Designing a minibinder for EutR

The target is the HTH-type DNA-binding transcriptional activator EutR, from Gammaproteobacteria.

Target sequence: MLAMGTMLEEAQPMVSAESVSHQSYRRLLAQAREYVLENSAEPLTVLDLCQQLYVSRRTLQNAFHAILGIGPNAWLKRIRLNAVRRELISPWSERETVKEAAMQWGFWHLGQFATDYQQLFAEKPSMTLHHRLRQWV

Starting binder sequence: MSPESRARLERLAERFARARPDAPAVRGLRQAVEDGIPAHEYIELAGIDRSLFSSDPTLLDELDEIAREQ

Predicted starting complex, target first:
Amino acid sequence: MLAMGTMLEEAQPMVSAESVSHQSYRRLLAQAREYVLENSAEPLTVLDLCQQLYVSRRTLQNAFHAILGIGPNAWLKRIRLNAVRRELISPWSERETVKEAAMQWGFWHLGQFATDYQQLFAEKPSMTLHHRLRQWV
Amino acid sequence: MSPESRARLERLAERFARARPDAPAVRGLRQAVEDGIPAHEYIELAGIDRSLFSSDPTLLDELDEIAREQ
């Protein structure tokens, strides 16, 4: 809508209430991400996020849905799926099976884990591990 | 969104869909760009692995250009 011939200049803020909302929500999500990465050894909860970030559950839900289109619980699951993938591709990982990696990150229902993993990464977790093993000489 | 940006996003979306037809986890990326959220930021915040885009290494940068126009 606002493509203008002066797009080369520094943005002069002509912000709506929604634009300000989105900027605040993006900062909140960045803070949530930073907190989770700093505490990645533990399965954090939505309550943990609310307490650390000093926001209500409603505010957190609103921010996550507005920016990412998913809720904070689904987001935390995605973070754990990313952690499993890092284990599966790492040549330094001591986890030698998909089951071991998934259980390390709190996935006890392996069928559902595999479905969720494939939805996120467009690849089965066994295939991710297979690609790591191809590196062996 | 300008007609030029919309046409460009449509071409990029077709390129993305052809390259990654089985990656439903990134379907929110198009909507995020339409909302003016930088694609690189969306991927980082959403917890999406950047390796999903390695076959098209300029895609996220091109999407960022469109997002900046919003």
């Amino acid at each position: 809508m606002l493509a203008m011939g002066t797009m080369l200049e520094e943005a002069q803020p002509m912000v709506s209430a929604e634009s300000v909302s989105h900027q605040s929500y993006r900062r909140l999500l960045a803070q949530a991400r930073e907190y989770v990465l700093e505490n990645s050894a533990e399965p954090l909860t939505v309550l943990d996020l609310c307490q650390q970030l000093y926001v209500s559950r409603r505010t957190l839900q609103n921010a996550f849905h507005a920016i990412l289109g998913i809720g904070p619980n689904a987001w935390l699951k995605r973070i754990r799926l990313n952690a499993v993938r890092r284990e599966l591709i790492s040549p330094w990982s001591e986890r030698e099976t998909v089951k071991e990696a998934a259980m390390q990150w709190g996935f006890w229902h392996l069928g559902q884990f595999a479905t969720d993993y494939q939805q996120l990464f467009a690849e089965k977790p066994s295939m991710t591990l297979h690609h790591r093993l191809r590196q062996w000489v | 969104m300008s007609p030029e940006s919309r046409a460009r996003l449509e071409r990029l979306a077709e390129r993305f869909a052809r390259a990654r037809p089985d990656a439903p986890a990134v379907r929110g990326l198009r909507q995020a760009v339409e909302d003016g959220i930088p694609a690189h930021e969306y991927i980082e915040l959403a917890g999406i692995d950047r390796s999903l885009f390695s076959s098209d290494p300029t895609l996220l940068d091109e999407l960022d250009e469109i997002a900046r126009e919003q």

Every structure and every change in binding described here is a computed prediction, not a measurement.

1. How does M1L look for binding? Unremarkable, with predicted binding about the same. The binder's first residue lies in a loop and makes no lasting contact with the target as either methionine or leucine. The pose shifts, but to no evident benefit, and the starting design remains the running best.

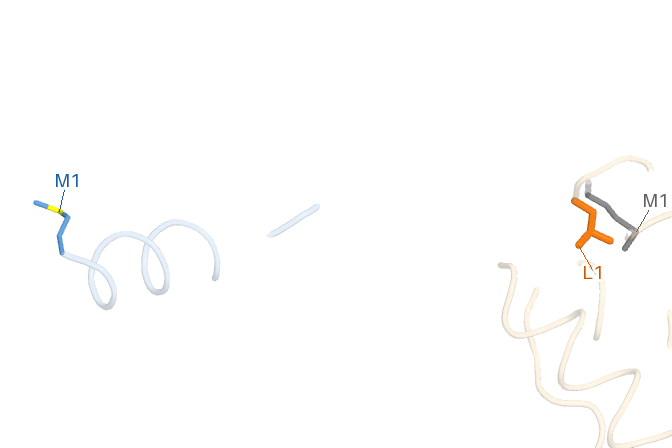
M1L is shown with the target's Met1, with the old side chain in gray, the new one in orange and the target in blue. Throughout, dashed lines are the polar contacts of just the one model drawn; a bond that most other predictions lack is treated as absent in the text.

2. Does E41V strengthen or weaken the complex with the target? It weakens it, according to the prediction. Glu41, on the binder's third helix, forms a salt bridge with the target's Arg26. Valine is short and uncharged, so it cannot pair with arginine in that way, which may be why the variant has no reliable pose. Glu41 stays.

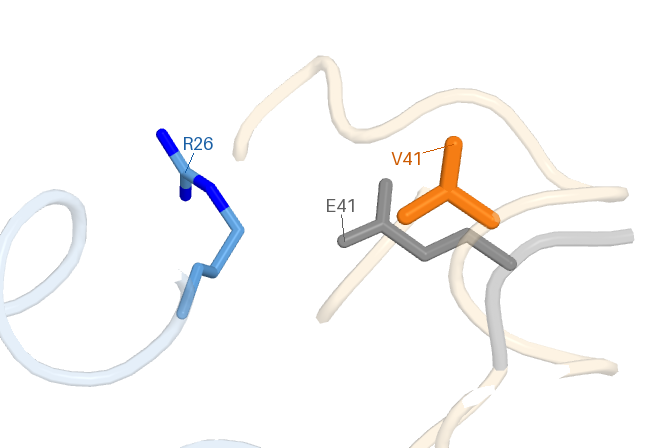
E41V is shown beside the target's Arg26.

3. Does the G47W variant show enhanced affinity over the running best? No, its predicted affinity is diminished. The binder's Gly47 sits in the loop after the third helix and makes a backbone hydrogen bond to the target's Asn82. With tryptophan there, the binder cannot be placed with confidence. The loop probably needs glycine's flexibility or lacks room for a large ring, and the replacement is dropped.

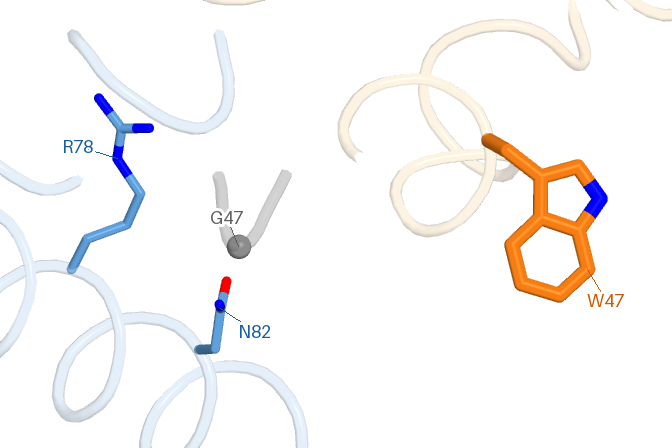
G47W is laid onto the earlier design's pose, with the target's Arg78 and Asn82.

4. Should the A23S variant bind the target worse than the running best? Yes, it is expected to bind worse. Ala23, on the binder's second helix, only grazes the target's Ala122, yet serine leaves the pose uncertain. So faint a contact hardly explains the loss, though serine's lower preference for helices may contribute. Alanine is retained.

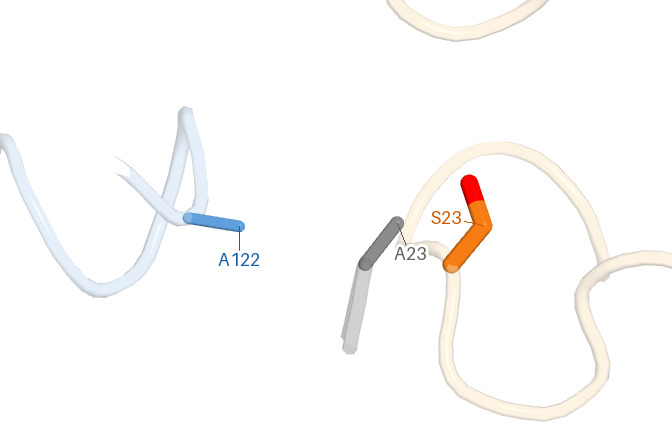
A23S is shown with the target's Ala122.

5. What is E44I likely to do to binding? Diminish it, the prediction says. Glu44, on the binder's third helix, holds the target's Arg33 through a salt bridge, side-chain packing and a backbone hydrogen bond. Isoleucine offers a greasy surface without the charge or reach that seems to suit this arginine. No dependable pose emerges, and Glu44 stays.

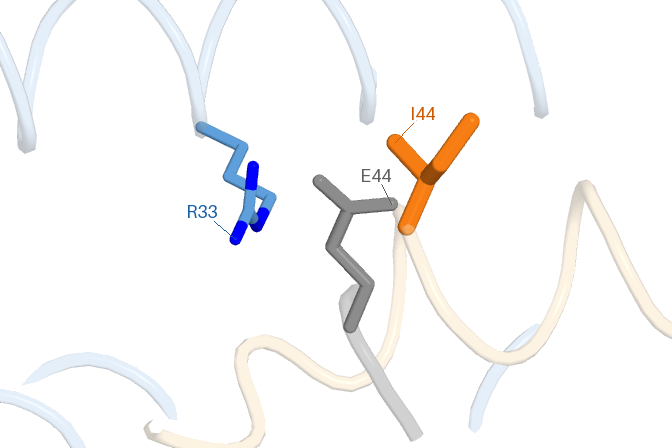
E44I is shown beside the target's Arg33.

6. Is this binder improved by A46S? It appears so, as predicted binding improves. Alanine and serine alike make a backbone hydrogen bond from the end of the binder's third helix to the target's Arg78. The pose shifts, however: binder Arg20 now rests against target Leu120 and hydrogen-bonds to its backbone, while binder Ile48 settles against target Arg78. The gain plausibly comes from this reseating. A46S is carried forward in the new running best.

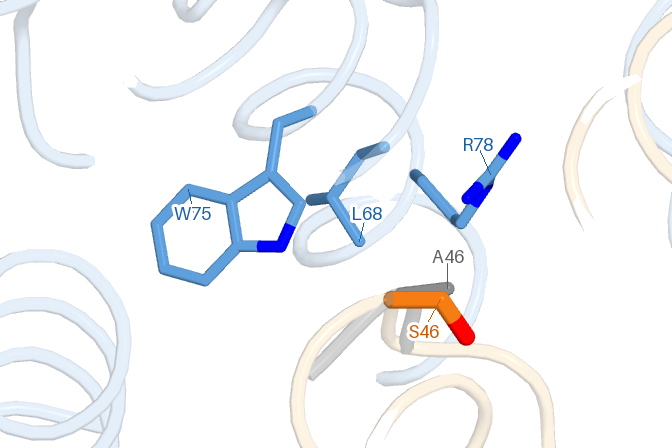
A46S is shown with the target's Leu68, Trp75 and Arg78.

7. How does E41K+Y42Q look for binding? Very poor; predicted binding deteriorates sharply. On the binder's third helix, Glu41 lies against the target's Arg26 and pairs with its charge, while Tyr42 leans on the target's Leu68 and hydrogen-bonds to its backbone. Lysine reverses the charge, glutamine removes the aromatic ring, and the pose becomes unreliable. Either could do harm, and neither is kept.

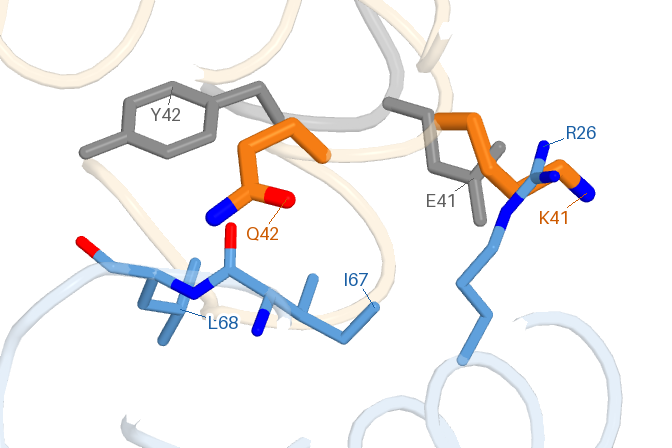
E41K+Y42Q is laid onto the earlier design's pose, with the target's Arg26, Ile67 and Leu68.

8. Does I48L+L52K strengthen or weaken the complex? It greatly weakens the modelled complex. Both positions lie in the loop after the binder's third helix, where Ile48 presses against target Arg78 and Leu52 brushes target Leu120 and Phe121. The variant has no trustworthy pose and is discarded. Leucine's different branching may spoil the fit, or lysine's charge may be unwelcome beside hydrophobic residues, but the two effects cannot be separated.

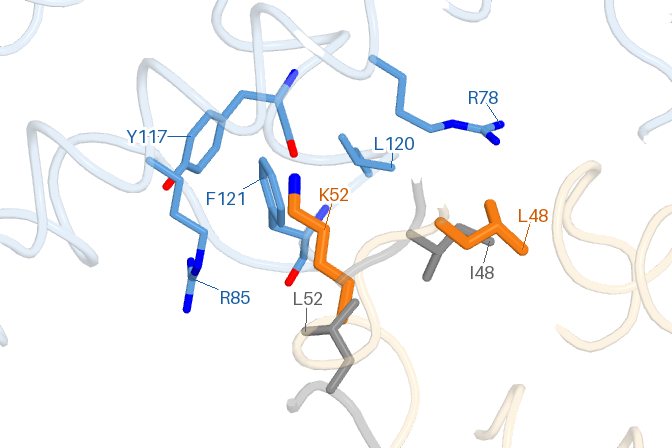
I48L+L52K is laid onto the earlier design's pose, with the target's Arg78, Arg85, Tyr117, Leu120 and Phe121.

9. Does the I37Q+L45M variant show enhanced affinity over the running best? No, its computed affinity is far lower. The binder's loop residue Ile37 sits against target Ile67. Leu45, on its third helix, nestles against target Leu29 and Ala30 and makes a backbone hydrogen bond to target Trp75. Polar glutamine, flexible methionine or both may loosen this hydrophobic packing. No convincing pose remains, and the pair is dropped.

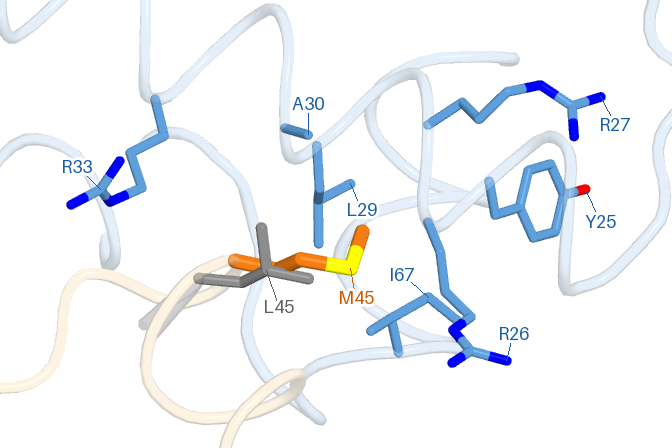
L45M is laid onto the earlier design's pose, among target residues including Leu29, Ala30 and Ile67.

10. Should the E41K variant bind worse than the running best? Yes, it is predicted to bind far worse. The binder's salt bridge to target Arg26 depends on a negative charge, and lysine presumably brings repulsion instead, leaving no secure pose. This replacement is damaging even without Y42Q, though that does not show Y42Q to be harmless. Glu41 is kept.

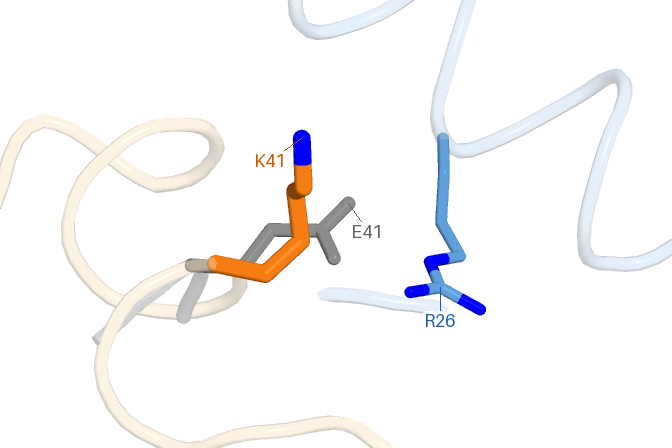
E41K is laid onto the earlier design's pose, beside the target's Arg26.

11. What is I37V likely to do to binding? It is expected to diminish it. Isoleucine in this binder loop reaches the target's Ile67, whereas valine only skims the target's His22. Both side chains are branched and hydrophobic, so the one extra carbon seems to matter for closing the gap. Ile37 stays.

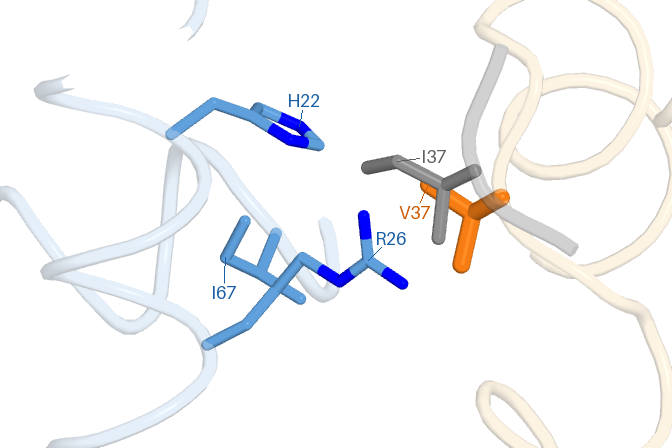
I37V is shown with the target's His22, Arg26 and Ile67.

12. Is this binder improved by E44L? It appears not; predicted binding worsens greatly. The binder gives up Glu44's salt bridge to target Arg33, and its placement becomes doubtful. Leucine suits helices well, yet it fails as isoleucine does, which points to the missing carboxylate as the likely cause. The running best is unchanged.

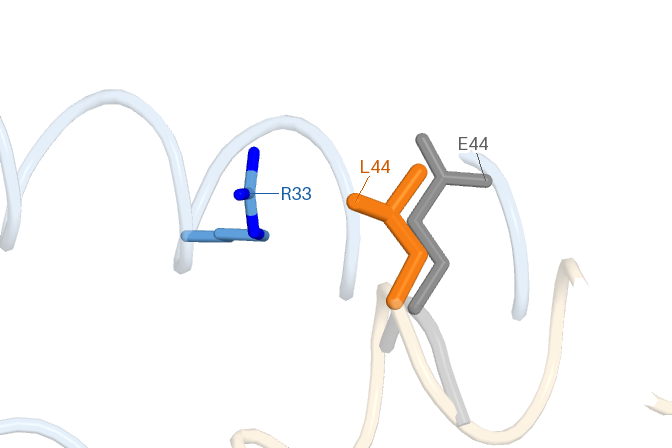
E44L is shown beside the target's Arg33.

13. How does A19I look for binding? Poor; modelled binding deteriorates. Ala19, on the binder's first helix, has no consistent contact with the target, and isoleucine just reaches target Ala122. Elsewhere, binder Asp35 gains packing against target His22, and binder Ile37 against target Arg26. These added contacts do not explain the decline, and the replacement is set aside.

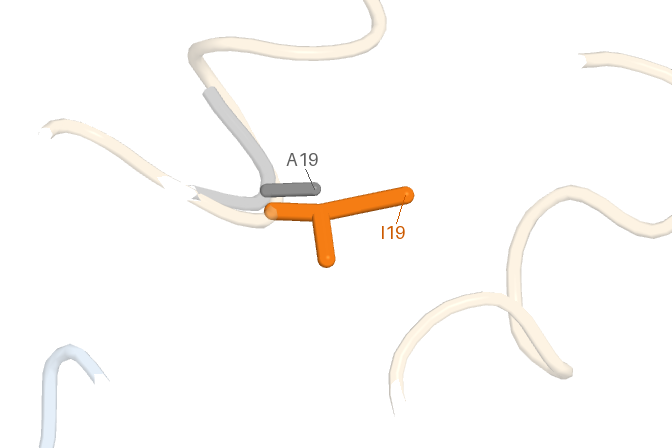
A19I is shown with no target residue close enough to be drawn.

14. Does E41D+L45F strengthen or weaken the complex? It is predicted to weaken it severely. On the binder's third helix, aspartate keeps the negative charge but has less reach toward target Arg26, while phenylalanine puts a bulky ring where leucine fits against target Leu29 and Ala30. Either change might account for the lack of a credible pose, and neither is carried forward.

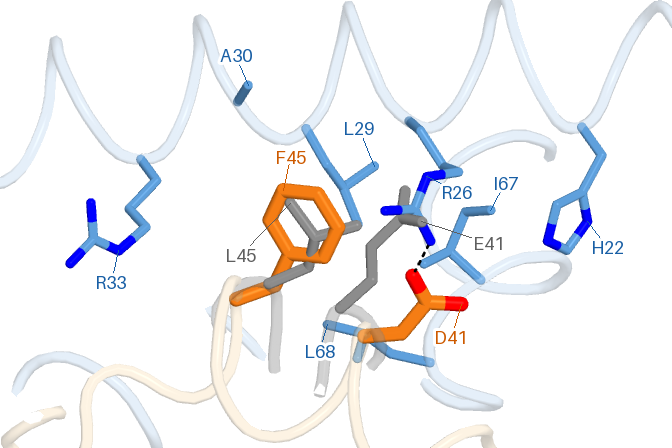
E41D+L45F is shown among target residues including Arg26, Leu29 and Ala30.

15. Does the E41M variant show enhanced affinity over the running best? No, its predicted affinity is much diminished. Methionine is long enough to lie along target Arg26 as the binder's Glu41 does, but it cannot form the salt bridge, and the pose is again uncertain. Together with valine and lysine, it suggests that this position needs its negative charge. Glutamate remains.

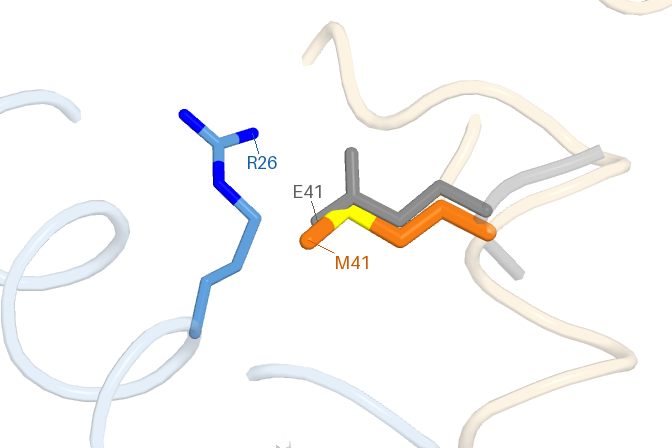
E41M is shown beside the target's Arg26.

16. Should the A19L variant bind worse than the running best? No, it is expected to bind about the same. Like alanine, leucine at this first-helix position makes no persistent target contact. Binder Ile37 gains packing against target Arg26, while binder Arg20 loses its hydrogen bond to the backbone of target Leu120. Leucine may be tolerated better than isoleucine because it fits a helix more easily, but without a gain, Ala19 stays.

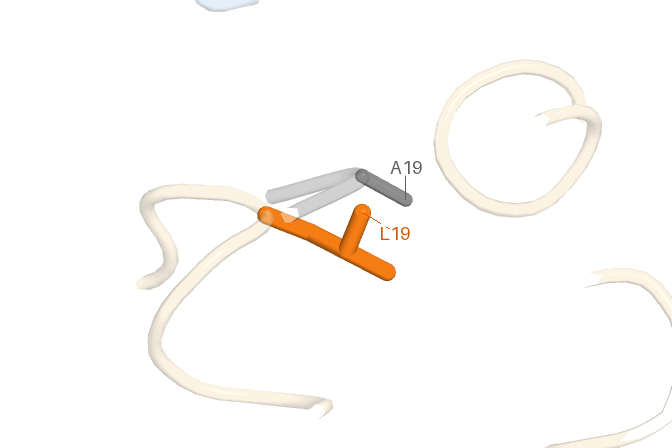
A19L is shown with no target residue near enough to appear.

17. What is Y42F likely to do to binding? Enhance it, by the prediction. Removing the hydroxyl from binder Tyr42 costs the hydrogen bond to the backbone of target Leu68, but the ring still lies against that leucine. Perhaps the bond does not repay the cost of taking a polar group out of water, so a plain ring suits this hydrophobic spot better. Y42F joins A46S in the running best.

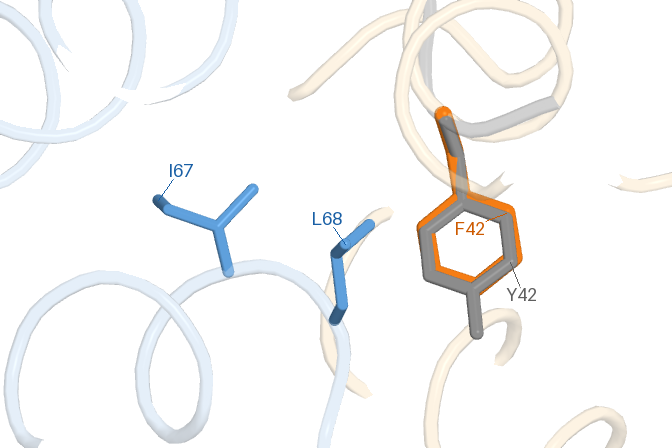
Y42F is shown with the target's Ile67 and Leu68.

18. Is this binder improved by R20Q+P24S? It appears so, with a large gain in predicted binding. The binder's loop residue Arg20 rests on target Leu120 and bonds to its backbone, but also holds a positive charge close to target Arg78. Neutral glutamine only brushes target Gln119 and Leu120. On the binder's second helix, Pro24 grazes target Ile70, whereas serine lightly meets Leu68 and Arg78 as well. Relief of charge repulsion and a less constrained backbone are both plausible causes, and neither replacement is tested alone. Both are kept.

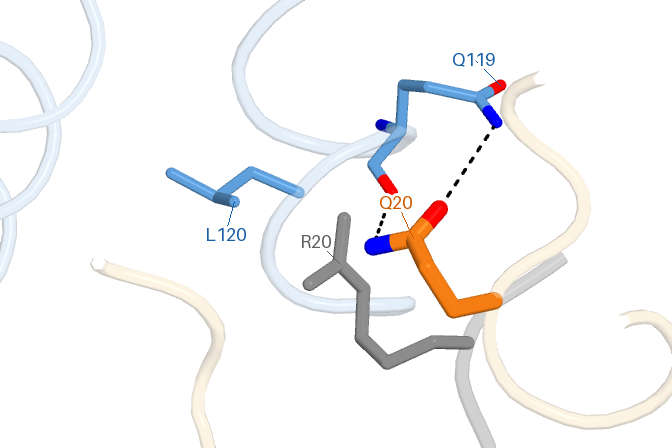
R20Q is shown with the target's Gln119 and Leu120.

The best design overall carries R20Q+P24S+Y42F+A46S. It has a confidently modelled interface and is predicted to bind far better than the starting design.

Final binder sequence: MSPESRARLERLAERFARAQPDASAVRGLRQAVEDGIPAHEFIELSGIDRSLFSSDPTLLDELDEIAREQ

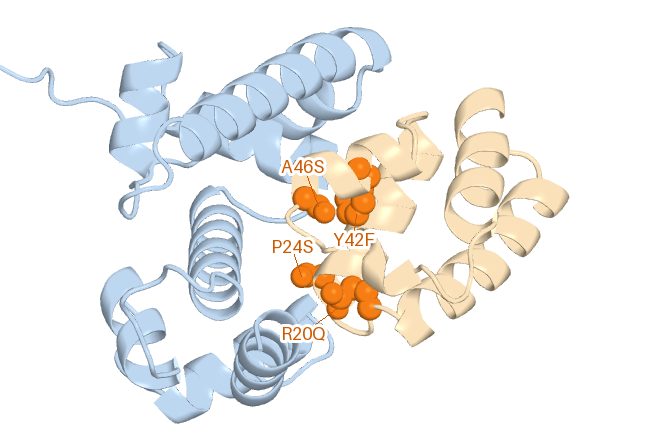
The whole final complex is shown with the target in pale blue, the binder in pale orange and the side chains that differ from the start as orange spheres.

What, then, does EutR want from a binder? The predictions favor acidic side chains facing its arginines and closely fitted hydrophobic ones on its nonpolar surface. The binder's third helix carries much of this: Glu41 and Glu44 pair with target Arg26 and Arg33, Phe42 covers target Leu68, and Leu45 fits against target Leu29 and Ala30. Small residues follow, with Ser46 and Gly47 making backbone hydrogen bonds to target Arg78 and Asn82.

Around that helix, the favored design sets hydrophobic Ile37 against target Arg26 and Ile67, Ile48 against target Arg78, and Leu52 against target Phe121. Binder Asp22 adds a salt bridge to target Arg78, and binder Asp35 rests on target His22. Neutral, polar Gln20 and Ser24 are favored in the binder as a pair.

The predictions argue against removing the charge at binder position 41 or 44, reversing it at 41, shortening Ile37, or putting a bulky ring at 47. They also disfavor serine at 23 and isoleucine at 19, although both positions have little contact with the target.